# Shaping an antibody against the Dictyostelium mitochondrial calcium uniporter

How does an antibody cover greasy side chains while satisfying the polar groups around them? This site on the Dictyostelium discoideum mitochondrial calcium uniporter poses that problem, with leucines, isoleucines and aromatic rings lying among charges and loop backbone.

Target: MHHHHHHEGELKTIMGQAKVSKLQEKMKLDPRSKITFNDFKGIAKEVGIEEKEINSVSNALAQSGSIIYLPNSLNENLKTSVFTKPAHIYQSLEHILDIENKGVG

Starting antibody Fv: VH: QVHLVQSGAEVKEPGSSVTVSCKASGGTFSHLFISWVRQAPGQGLEWMGGIILVFDTATSAQRFQGRVTFTADESTTTVYMDLSSLRSDDTAVYYCAREVVVRRPGGGYELRNVLDSWGQGTLVTVSS VL: EIVMTQSPATLSLSSGERATLSCRASRSVNNYLAWYQQKPGQAPRLLIYDASKRATGFSARFAGSGSGTEFTLTISSLQSEDSAIYYCQQDLNIDLVTFGQGTKVEIK

Predicted structure:
């Protein structure tokens, strides 16, 4: 079984995922847990992510829970800040809090 | 389970300031957002703002800018709301409340200002 | 600012009737809509989040629906303990939160 019409798209997706994985690795090794969005852009460019891709990458990482990033905040300090190590916080909340999605009955 | 316990009722003079404390217990204090909501007698709920703890950054509703300050003390797991230049229409019950993290399909997380745990409320009466 | 408007202001019904509460947003809030129940002398309780997901501790008689700008809370068989004020609330942006003015539900 294979998907002829997906071949080129899969290669581009793999290359894009490799850049994003590299970004995540760099952020994990960076000792800072809170950086500016400009710092985030700098790290993303180091791994080959282009300026035009940065917003979509940051939104995808925020949606996946890999970063905390609030670009729509009305507070300038919040909208320019990126928290890069949220896993510990989410893991702690999940362990202590058992309320997420429990309203579905 | 996180419990939010607030400081006691206050009676204040016009022009003074009030500090209401909100102590979190029963969990890790690395909560992402603590909001403050007030309710004047017989009136609805009004969001005032809060503090996002991971960024150590406060935000407030526009109508309270310049009069309200939100701070946190991680060593005591307590957040504070300071409201200055009090006037009679600041008479209200002040609540602290904690946001939820919503788990997305596919395993992601989203920060939401949906308030699942509420303090007991603190009545602040501005008289004279 | 996103204005949340609830109707009716008061809903007086007999026990067992279906209560329908409306909440309208001044612009789309997608599904970022919560409902709270508040009884006299108590803090509000989270009832519904994400427009339709019921919080722990509420009967299946409570159902939320809608998206965008129009939302509805339905109580399928009103009971005496459901007498309360109900508030809708949007959180489209985490730091721009607004509540509706409330709908009081009372038993005749």
């Amino acid at each position: 079984m294979h998907h002829h019409h997906h071949h080129e798209g899969e290669l581009k997706t793999i290359m894009g995922q490799a850049k994003v994985s590299k970004l995540q690795e760099k952020m994990k090794l960076d000792p800072r847990s809170k950086i500016t969005f400009n710092d985030f852009k700098g790290i993303a460019k180091e791994v080959g992510i282009e300026e035009k891709e940065i917003n979509s990458v940051s939104n995808a990482l925020a949606q996946s829970g890999s970063i905390i990033y609030l670009p729509n905040s009305l507070n300038e300090n919040l909208k320019t800040s990126v928290f890069t190590k949220p896993a510990h916080i989410y893991q702690s909340l999940e362990h202590i809090l058992d309320i997420e999605n429990k309203g579905v009955g | 389970q996180v419990h939010l316990v607030q400081s006691g009722a206050e009676v204040k003079e016009p022009g003074s300031s009030v500090t209401v404390s909100c102590k979190a217990s029963g969990g890790t204090f690395s909560h992402l957002f603590i909001s403050w909501v007030r309710q004047a007698p017989g009136q609805g709920l009004e969001w005032m703002g809060g503090i996002i703890l991971v960024f150590d950054t406060a935000t407030s509703a526009q109508r309270f800018q310049g009069r309200v300050t939100f701070t946190a003390d991680e060593s005591t797991t307590t957040v504070y709301m300071d409201l200055s230049s009090l006037r009679s229409d600041d008479t209200a019950v002040y609540y602290c409340a904690r946001e939820v993290v919503v788990r997305r399909p596919g395993g992601g997380y989203e920060l939401r200002n949906v308030l699942d745990s509420w303090g007991q409320g603190t009545l602040v009466t501005v008289s004279s | 600012e996103i204005v949340m408007t609830q109707s009716p202001a008061t809903l007086s019904l007999s026990s067992g009737e279906r209560a329908t509460l409306s909440c309208r947003a001044s612009r789309s809030v997608n599904n970022y809509l919560a409902w709270y129940q508040q009884k006299p002398g108590q803090a509000p309780r989270l009832l519904i989040y994400d427009a339709s997901k019921r919080a722990t501790g509420f009967s299946a008689r409570f159902a939320g629906s809608g998206s965008g700008t129009e939302f509805t809370l339905t109580i399928s068989s009103l009971q005496s303990e459901d007498s309360a004020i109900y508030y809708c609330q949007q959180d489209l942006n985490i730091d721009l939160v607004t509540f509706g003015q409330g709908t009081k539900v009372e038993i005749k």

All structures and binding changes here come from computation, not laboratory measurement. Numbering is sequential along each chain. Antibody residues are marked heavy or light; all others belong to the target. Each variant is built on and compared with the incumbent, the best design so far.

## 1. What does heavy Val54→Trp do?

This CDR-H2 valine rests against Phe83 and Ile89. The replacement is predicted to be tolerated, without gain, and is not kept. Tryptophan touches Ile68 and Ile89, but neighboring residues lose hydrophobic contacts, perhaps cancelling any benefit.

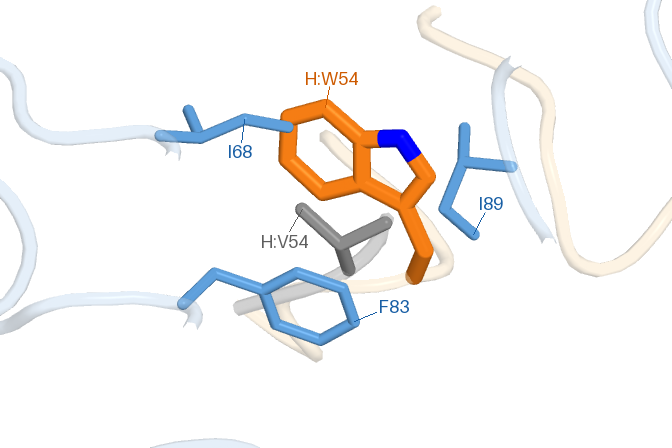
Heavy Val54→Trp beside Ile68, Phe83 and Ile89, with the old side chain gray, the new one orange and target residues blue. Here and below, any dashes link polar atoms that lie close in one sampled model; only those that persist from model to model count as bonds in the text.

## 2. How does heavy Val100→Pro fare?

This CDR-H3 valine has no consistent target contact. The variant is a poorer predicted binder and cannot be placed reliably. Proline removes a backbone NH and may bend the loop unfavorably.

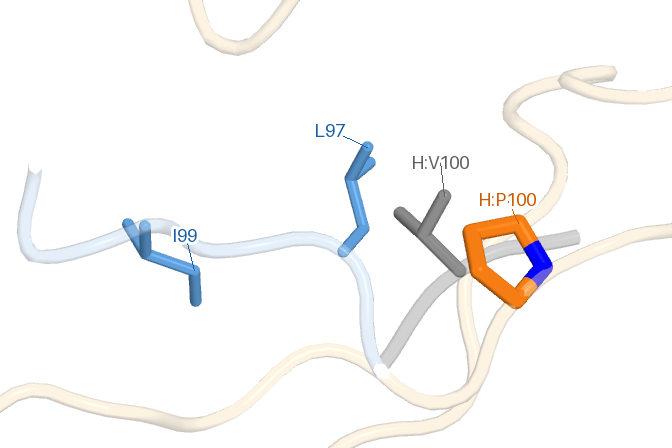
Heavy Val100→Pro near Leu97 and Ile99.

## 3. What follows from heavy Asp56→Glu?

The CDR-H2 aspartate makes no lasting contact. The variant scores level with the incumbent, which stays. Glutamate only grazes Lys34, probably too little to matter.

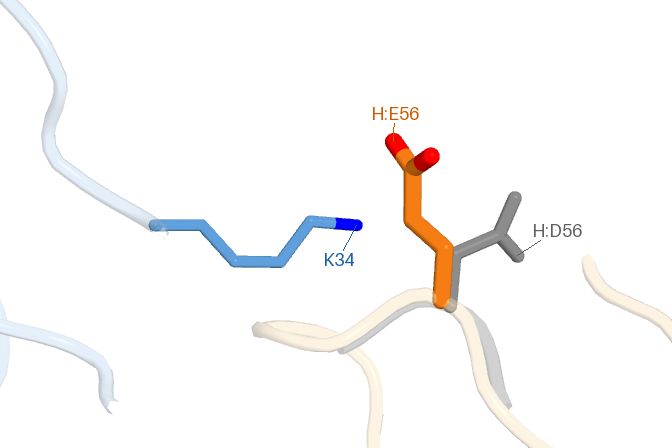
Heavy Asp56→Glu near Lys34.

## 4. What about heavy Phe55→Gln/Thr57→Trp/Arg103→Asn/Asp116→Ile?

In CDR-H2, heavy Phe55 hydrogen-bonds to Lys34 through its backbone and lies against Ile68, Leu78 and Ser81 through Phe83; heavy Thr57 touches Leu78. In CDR-H3, heavy Arg103 brushes Glu94 and Glu100, while heavy Asp116 has no regular partner.

The set is predicted to be severely damaging, and no dependable binding geometry emerges. Losing the aromatic ring is a plausible cause, but no replacement is isolated.

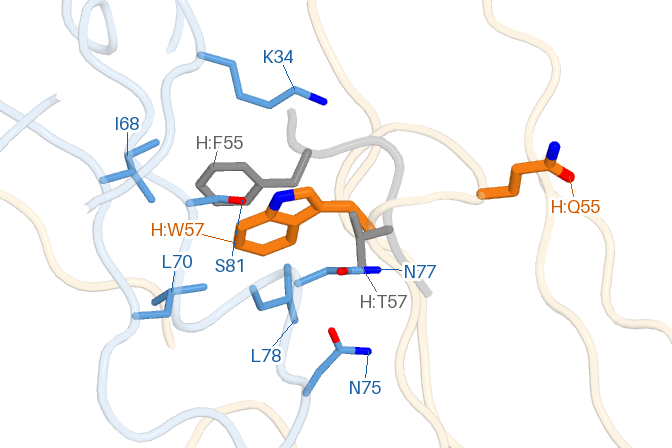
Heavy Phe55→Gln/Thr57→Trp laid onto the earlier design's pose, near Lys34, Ile68 and Leu78.

## 5. How does CDR-H1 respond to heavy Gly27→Leu?

The glycine has no steady partner on the target. The variant scores below the incumbent, with its placement uncertain. Contacts offer no explanation; the loop may need glycine's backbone freedom.

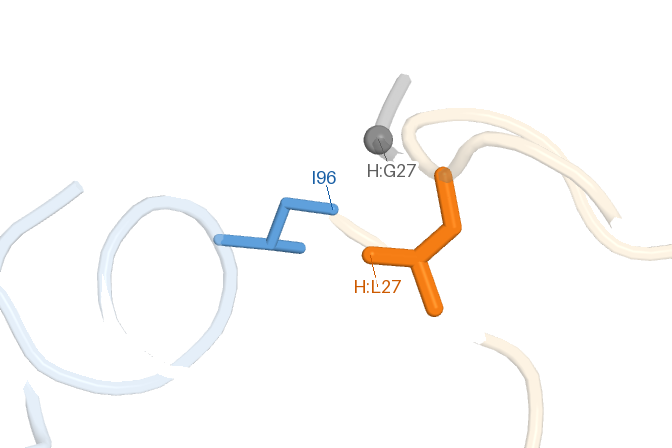
Heavy Gly27→Leu near Ile96.

## 6. What comes of heavy Asp56→Glu/Val101→Phe/Tyr109→Pro with light Asn30→Gly?

Heavy Val101 and Tyr109, in CDR-H3, both touch Tyr90, and the latter hydrogen-bonds to Glu94. Heavy Asp56 and light Asn30, in CDR-L1, lack stable contacts. This variant is a better predicted binder and becomes the incumbent.

Heavy Phe101 contacts Ile68, Ile89, Tyr90, Leu93 and Ile96, and pairs its backbone with that of Leu97. Heavy Pro109 meets Tyr90 and Ile96, while heavy Arg104 and Gly108 gain hydrogen bonds to Ala62 and Gln63, respectively. Heavy Glu56 skims Lys34, and light Gly30 stays clear. Fuller hydrophobic burial probably helps, though credit belongs to the set.

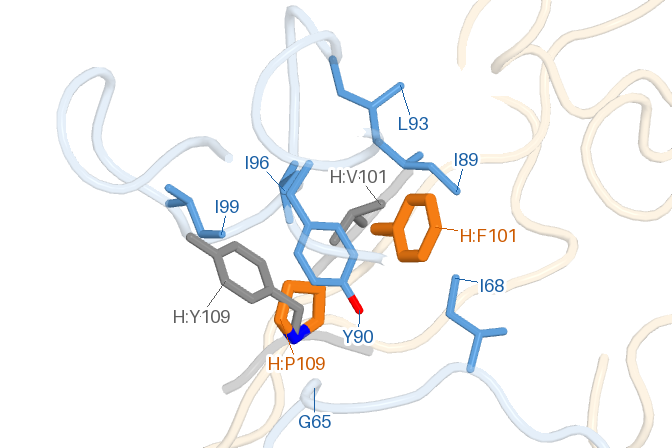
Heavy Val101→Phe/Tyr109→Pro among Ile68, Ile89, Tyr90, Leu93 and Ile96.

## 7. What happens with heavy Val100→Tyr?

The valine now leans on Leu97. Its replacement is predicted to be damaging. Tyrosine meets Ile96 instead, the antibody shifts, and heavy Ile52 leaves Leu78. Together with the proline result, this suggests that valine suits the local loop shape.

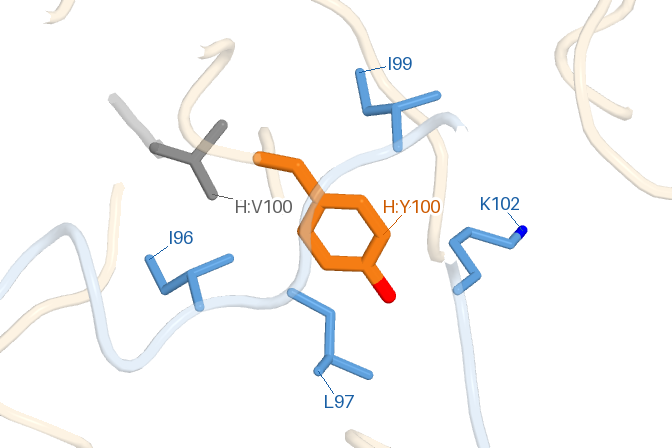
Heavy Val100→Tyr near Ile96, Leu97 and Ile99.

## 8. How do heavy Arg103→Lys/Arg104→Thr/Gly108→Ile and light Leu96→Val fare?

Heavy Arg103 pairs with the Leu97 backbone and touches Asp98. Heavy Arg104 hydrogen-bonds to Ala62 and Gln63, heavy Gly108 to Gln63, and light Leu96, in CDR-L3, contacts Leu74.

The variant scores far below the incumbent and finds no convincing placement. Branched side chains may disturb the loop beside Gln63, but the causes cannot be separated.

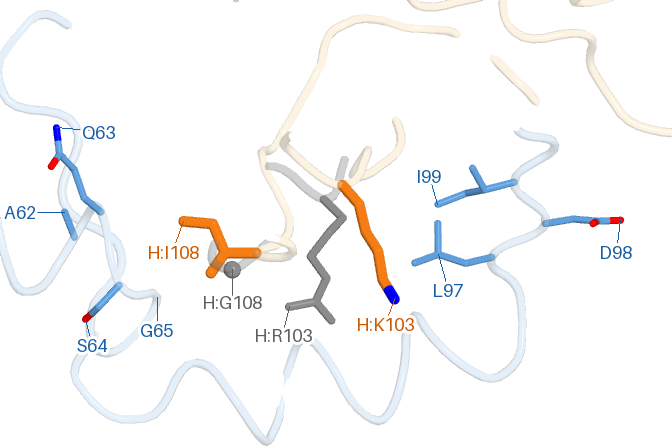
Heavy Arg103→Lys/Gly108→Ile near Gln63, Leu97 and Asp98.

## 9. What does heavy Val54→Trp do in this background?

The valine now touches only Ile89. Here the replacement is predicted to be advantageous and is carried forward. Tryptophan spans Ile68, Phe83 and Ile89, whereas in the first variant it misses Phe83. The altered CDR-H3 may position the antibody so that the large ring fits more fully.

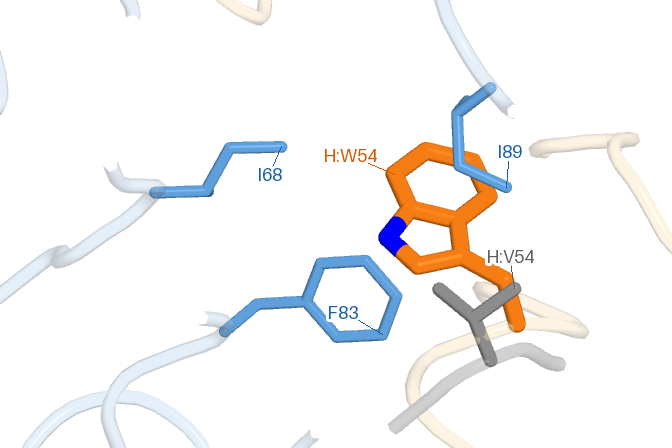
Heavy Val54→Trp with Ile68, Phe83 and Ile89.

## 10. What is the effect of heavy Pro109→Gly?

The proline sits against Tyr90 and Ile96. The variant is a much poorer predicted binder, with no trustworthy docked arrangement. Glycine gives up both nonpolar surface and backbone restraint, and either could matter.

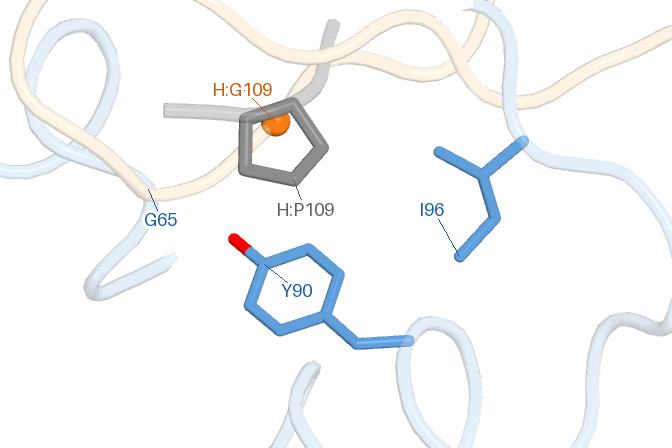
Heavy Pro109→Gly near Gly65, Tyr90 and Ile96.

## 11. What about heavy Ile52→Trp/Thr59→Asn with light Tyr49→Asp/Leu96→Gln?

In CDR-H2, heavy Ile52 touches Leu78 and heavy Thr59 hydrogen-bonds to Asn75. Light Tyr49, a framework residue, covers Leu97 and hydrogen-bonds to Asp98; light Leu96 meets Leu74.

The combination scores below the incumbent. Light Asp49 scarcely reaches Leu97, while the other replacements keep their partners. Heavy Phe55 also loses Lys34. An acid near Asp98 may be repelled, though that is not tested alone.

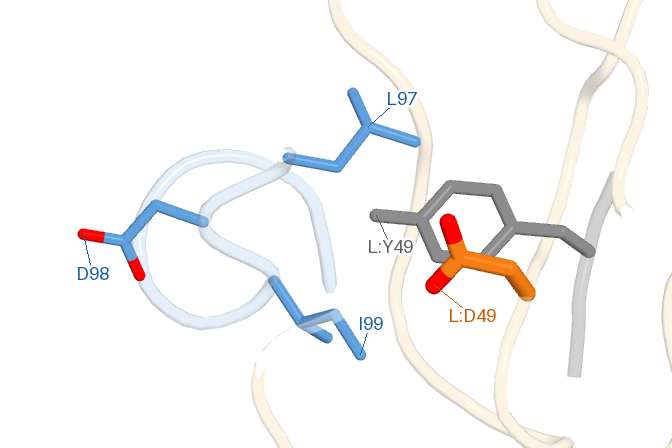
Light Tyr49→Asp beside Leu97, Asp98 and Ile99.

## 12. How does CDR-H3 respond to heavy Glu99→Pro?

The glutamate makes no persistent target contact. The variant scores above the incumbent and takes its place. Proline has no target partner either, but heavy Glu56 gains a salt bridge to Lys34 and the heavy Val2 backbone hydrogen-bonds to Glu94. The effect is presumably indirect, through a stiffer loop base or the removal of a negative charge.

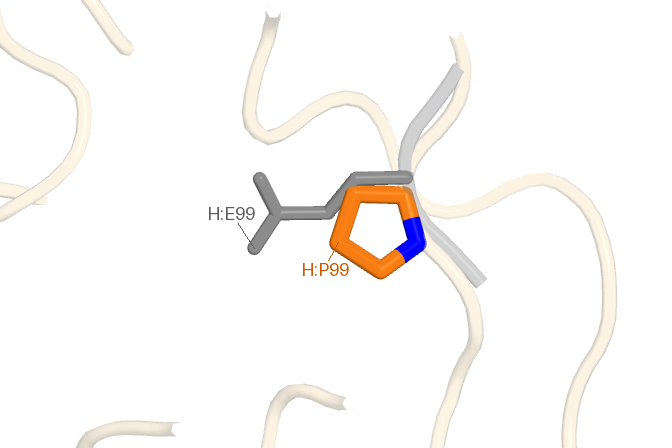
Heavy Glu99→Pro, with no target residue close enough to draw.

## 13. What follows from heavy Thr57→Met/Arg103→Lys/Arg104→Lys/Asp116→Asn?

Heavy Thr57 touches Asn77 and Leu78. Heavy Arg103 forms a salt bridge with Asp98, heavy Arg104 bonds to the Ala62 backbone, and heavy Asp116 hydrogen-bonds to His95.

These replacements are together predicted to be damaging. Methionine keeps the threonine's contacts and the lysines bond to Leu97 and Gln63, but the links to Asp98, Ala62 and His95 disappear. Preserving positive charge may not preserve arginine's hydrogen-bond geometry.

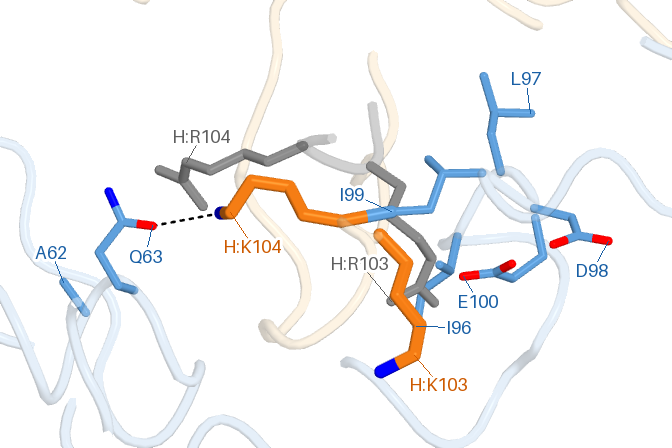
Heavy Arg103→Lys/Arg104→Lys near Ala62, Gln63, Leu97 and Asp98.

## 14. What comes of heavy Gly107→Gln/Pro109→Ile with light Lys53→Asn/Leu96→Thr?

Heavy Gly107 grazes Gln63, heavy Pro109 contacts Tyr90 and Ile96, and light Leu96 touches Leu74. Light Lys53, in CDR-L2, has no regular partner.

The result is a far poorer predicted binder. Heavy Ile109 and light Thr96 retain the old contacts, heavy Gln107 makes none, and light Asn53 reaches Ile99 and Glu100. However, heavy Arg98 loses its salt bridge to Glu94 and heavy Val102 leaves Leu97. A reshaped CDR-H3 is one possible explanation.

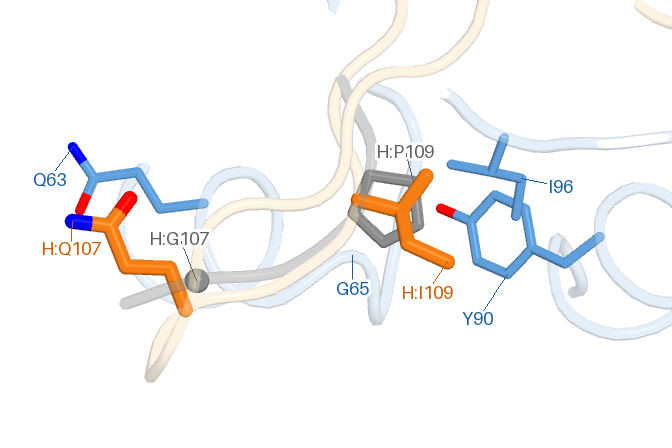
Heavy Gly107→Gln/Pro109→Ile near Gln63, Tyr90 and Ile96.

## 15. What does heavy Phe101→Ala do?

The ring lies among Ile68, Ile89, Tyr90, Leu93 and Ile96. The replacement is predicted to be highly damaging. Alanine keeps the backbone bond to Leu97 but reaches only Tyr90 in that cluster, suggesting that filling this hydrophobic space matters greatly.

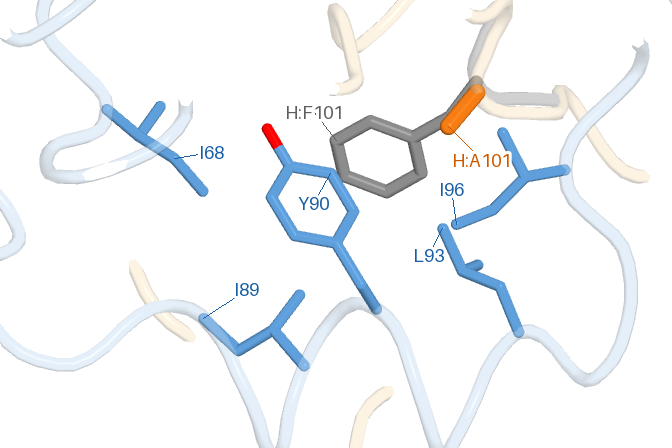
Heavy Phe101→Ala among Ile68, Ile89, Tyr90, Leu93 and Ile96.

## 16. How does light Lys53→Phe fare?

The lysine holds no steady target contact. The variant scores below the incumbent. Phenylalanine gains Ile99, but CDR-H3 loses contacts with Leu97, Asp98 and Ala62. The peripheral gain may come at the expense of the central fit.

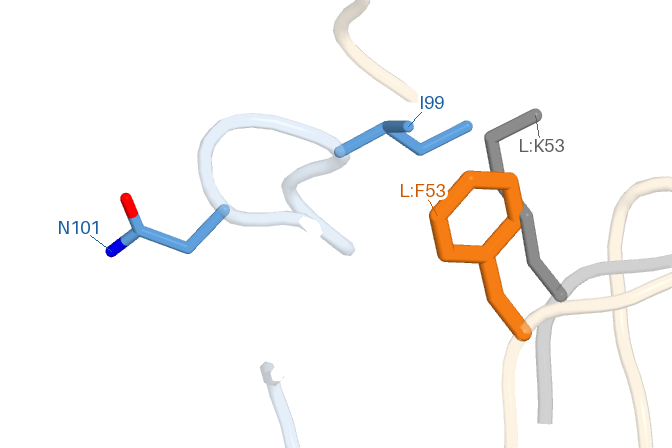
Light Lys53→Phe near Ile99 and Asn101.

## 17. What happens with light Asp95→Gly?

This CDR-L3 aspartate hydrogen-bonds to Ser73 and the backbones of Leu74 and Asn75. The variant is a markedly poorer predicted binder. Glycine keeps none of these contacts, and the salt bridges to Glu94 and Asp98 also vanish. The carboxylate probably anchors the target loop by accepting its hydrogen bonds.

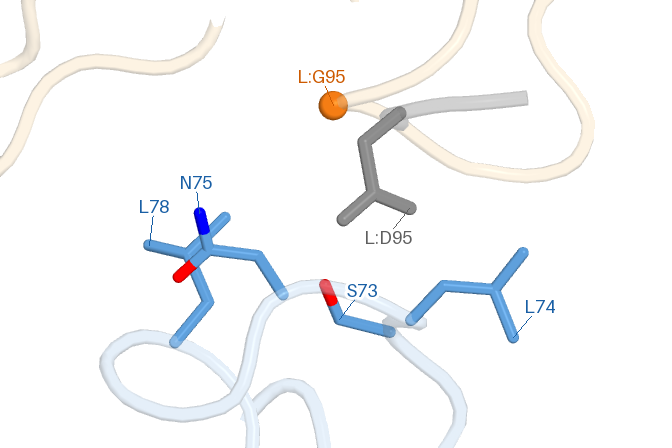
Light Asp95→Gly beside Ser73, Leu74 and Asn75.

## Which design comes out on top?

The best is variant 12, carrying heavy Val54→Trp/Asp56→Glu/Glu99→Pro/Val101→Phe/Tyr109→Pro and light Asn30→Gly. It is a far better predicted binder than the start, with a confidently modelled interface.

Final design: VH: QVHLVQSGAEVKEPGSSVTVSCKASGGTFSHLFISWVRQAPGQGLEWMGGIILWFETATSAQRFQGRVTFTADESTTTVYMDLSSLRSDDTAVYYCARPVFVRRPGGGPELRNVLDSWGQGTLVTVSS VL: EIVMTQSPATLSLSSGERATLSCRASRSVGNYLAWYQQKPGQAPRLLIYDASKRATGFSARFAGSGSGTEFTLTISSLQSEDSAIYYCQQDLNIDLVTFGQGTKVEIK

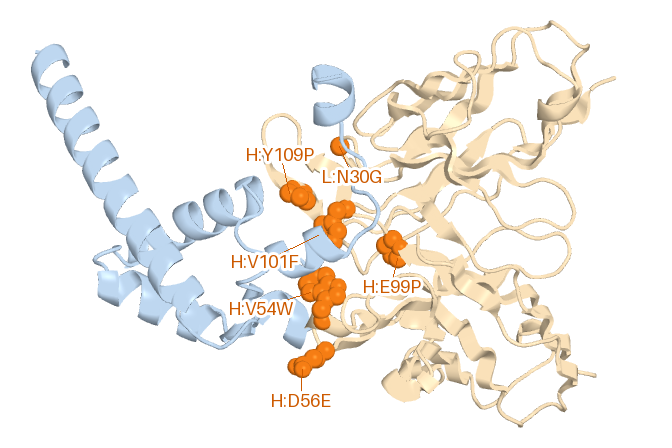
The final complex, with the target pale blue, the antibody pale orange and side chains that differ from the start as orange spheres.

## What does this target want from a binder?

The predictions favor large aromatics, heavy Phe101 and Trp54, over the hydrophobic patch around Ile68 and Ile89, with tryptophan helping only after other replacements. They favor proline at heavy 99 and 109, valine at heavy 100, and a light Asp95 carboxylate against Ser73 through Asn75. Combined replacements give weaker support for keeping heavy Phe55 near Leu78, light Tyr49 against Leu97, and heavy Arg103 and Arg104 toward Asp98 and Ala62.

The predictions disfavor stripping the side chains from heavy 101, heavy 109 or light 95, putting proline or tyrosine at heavy 100, and adding hydrophobic bulk at heavy 27 or light 53.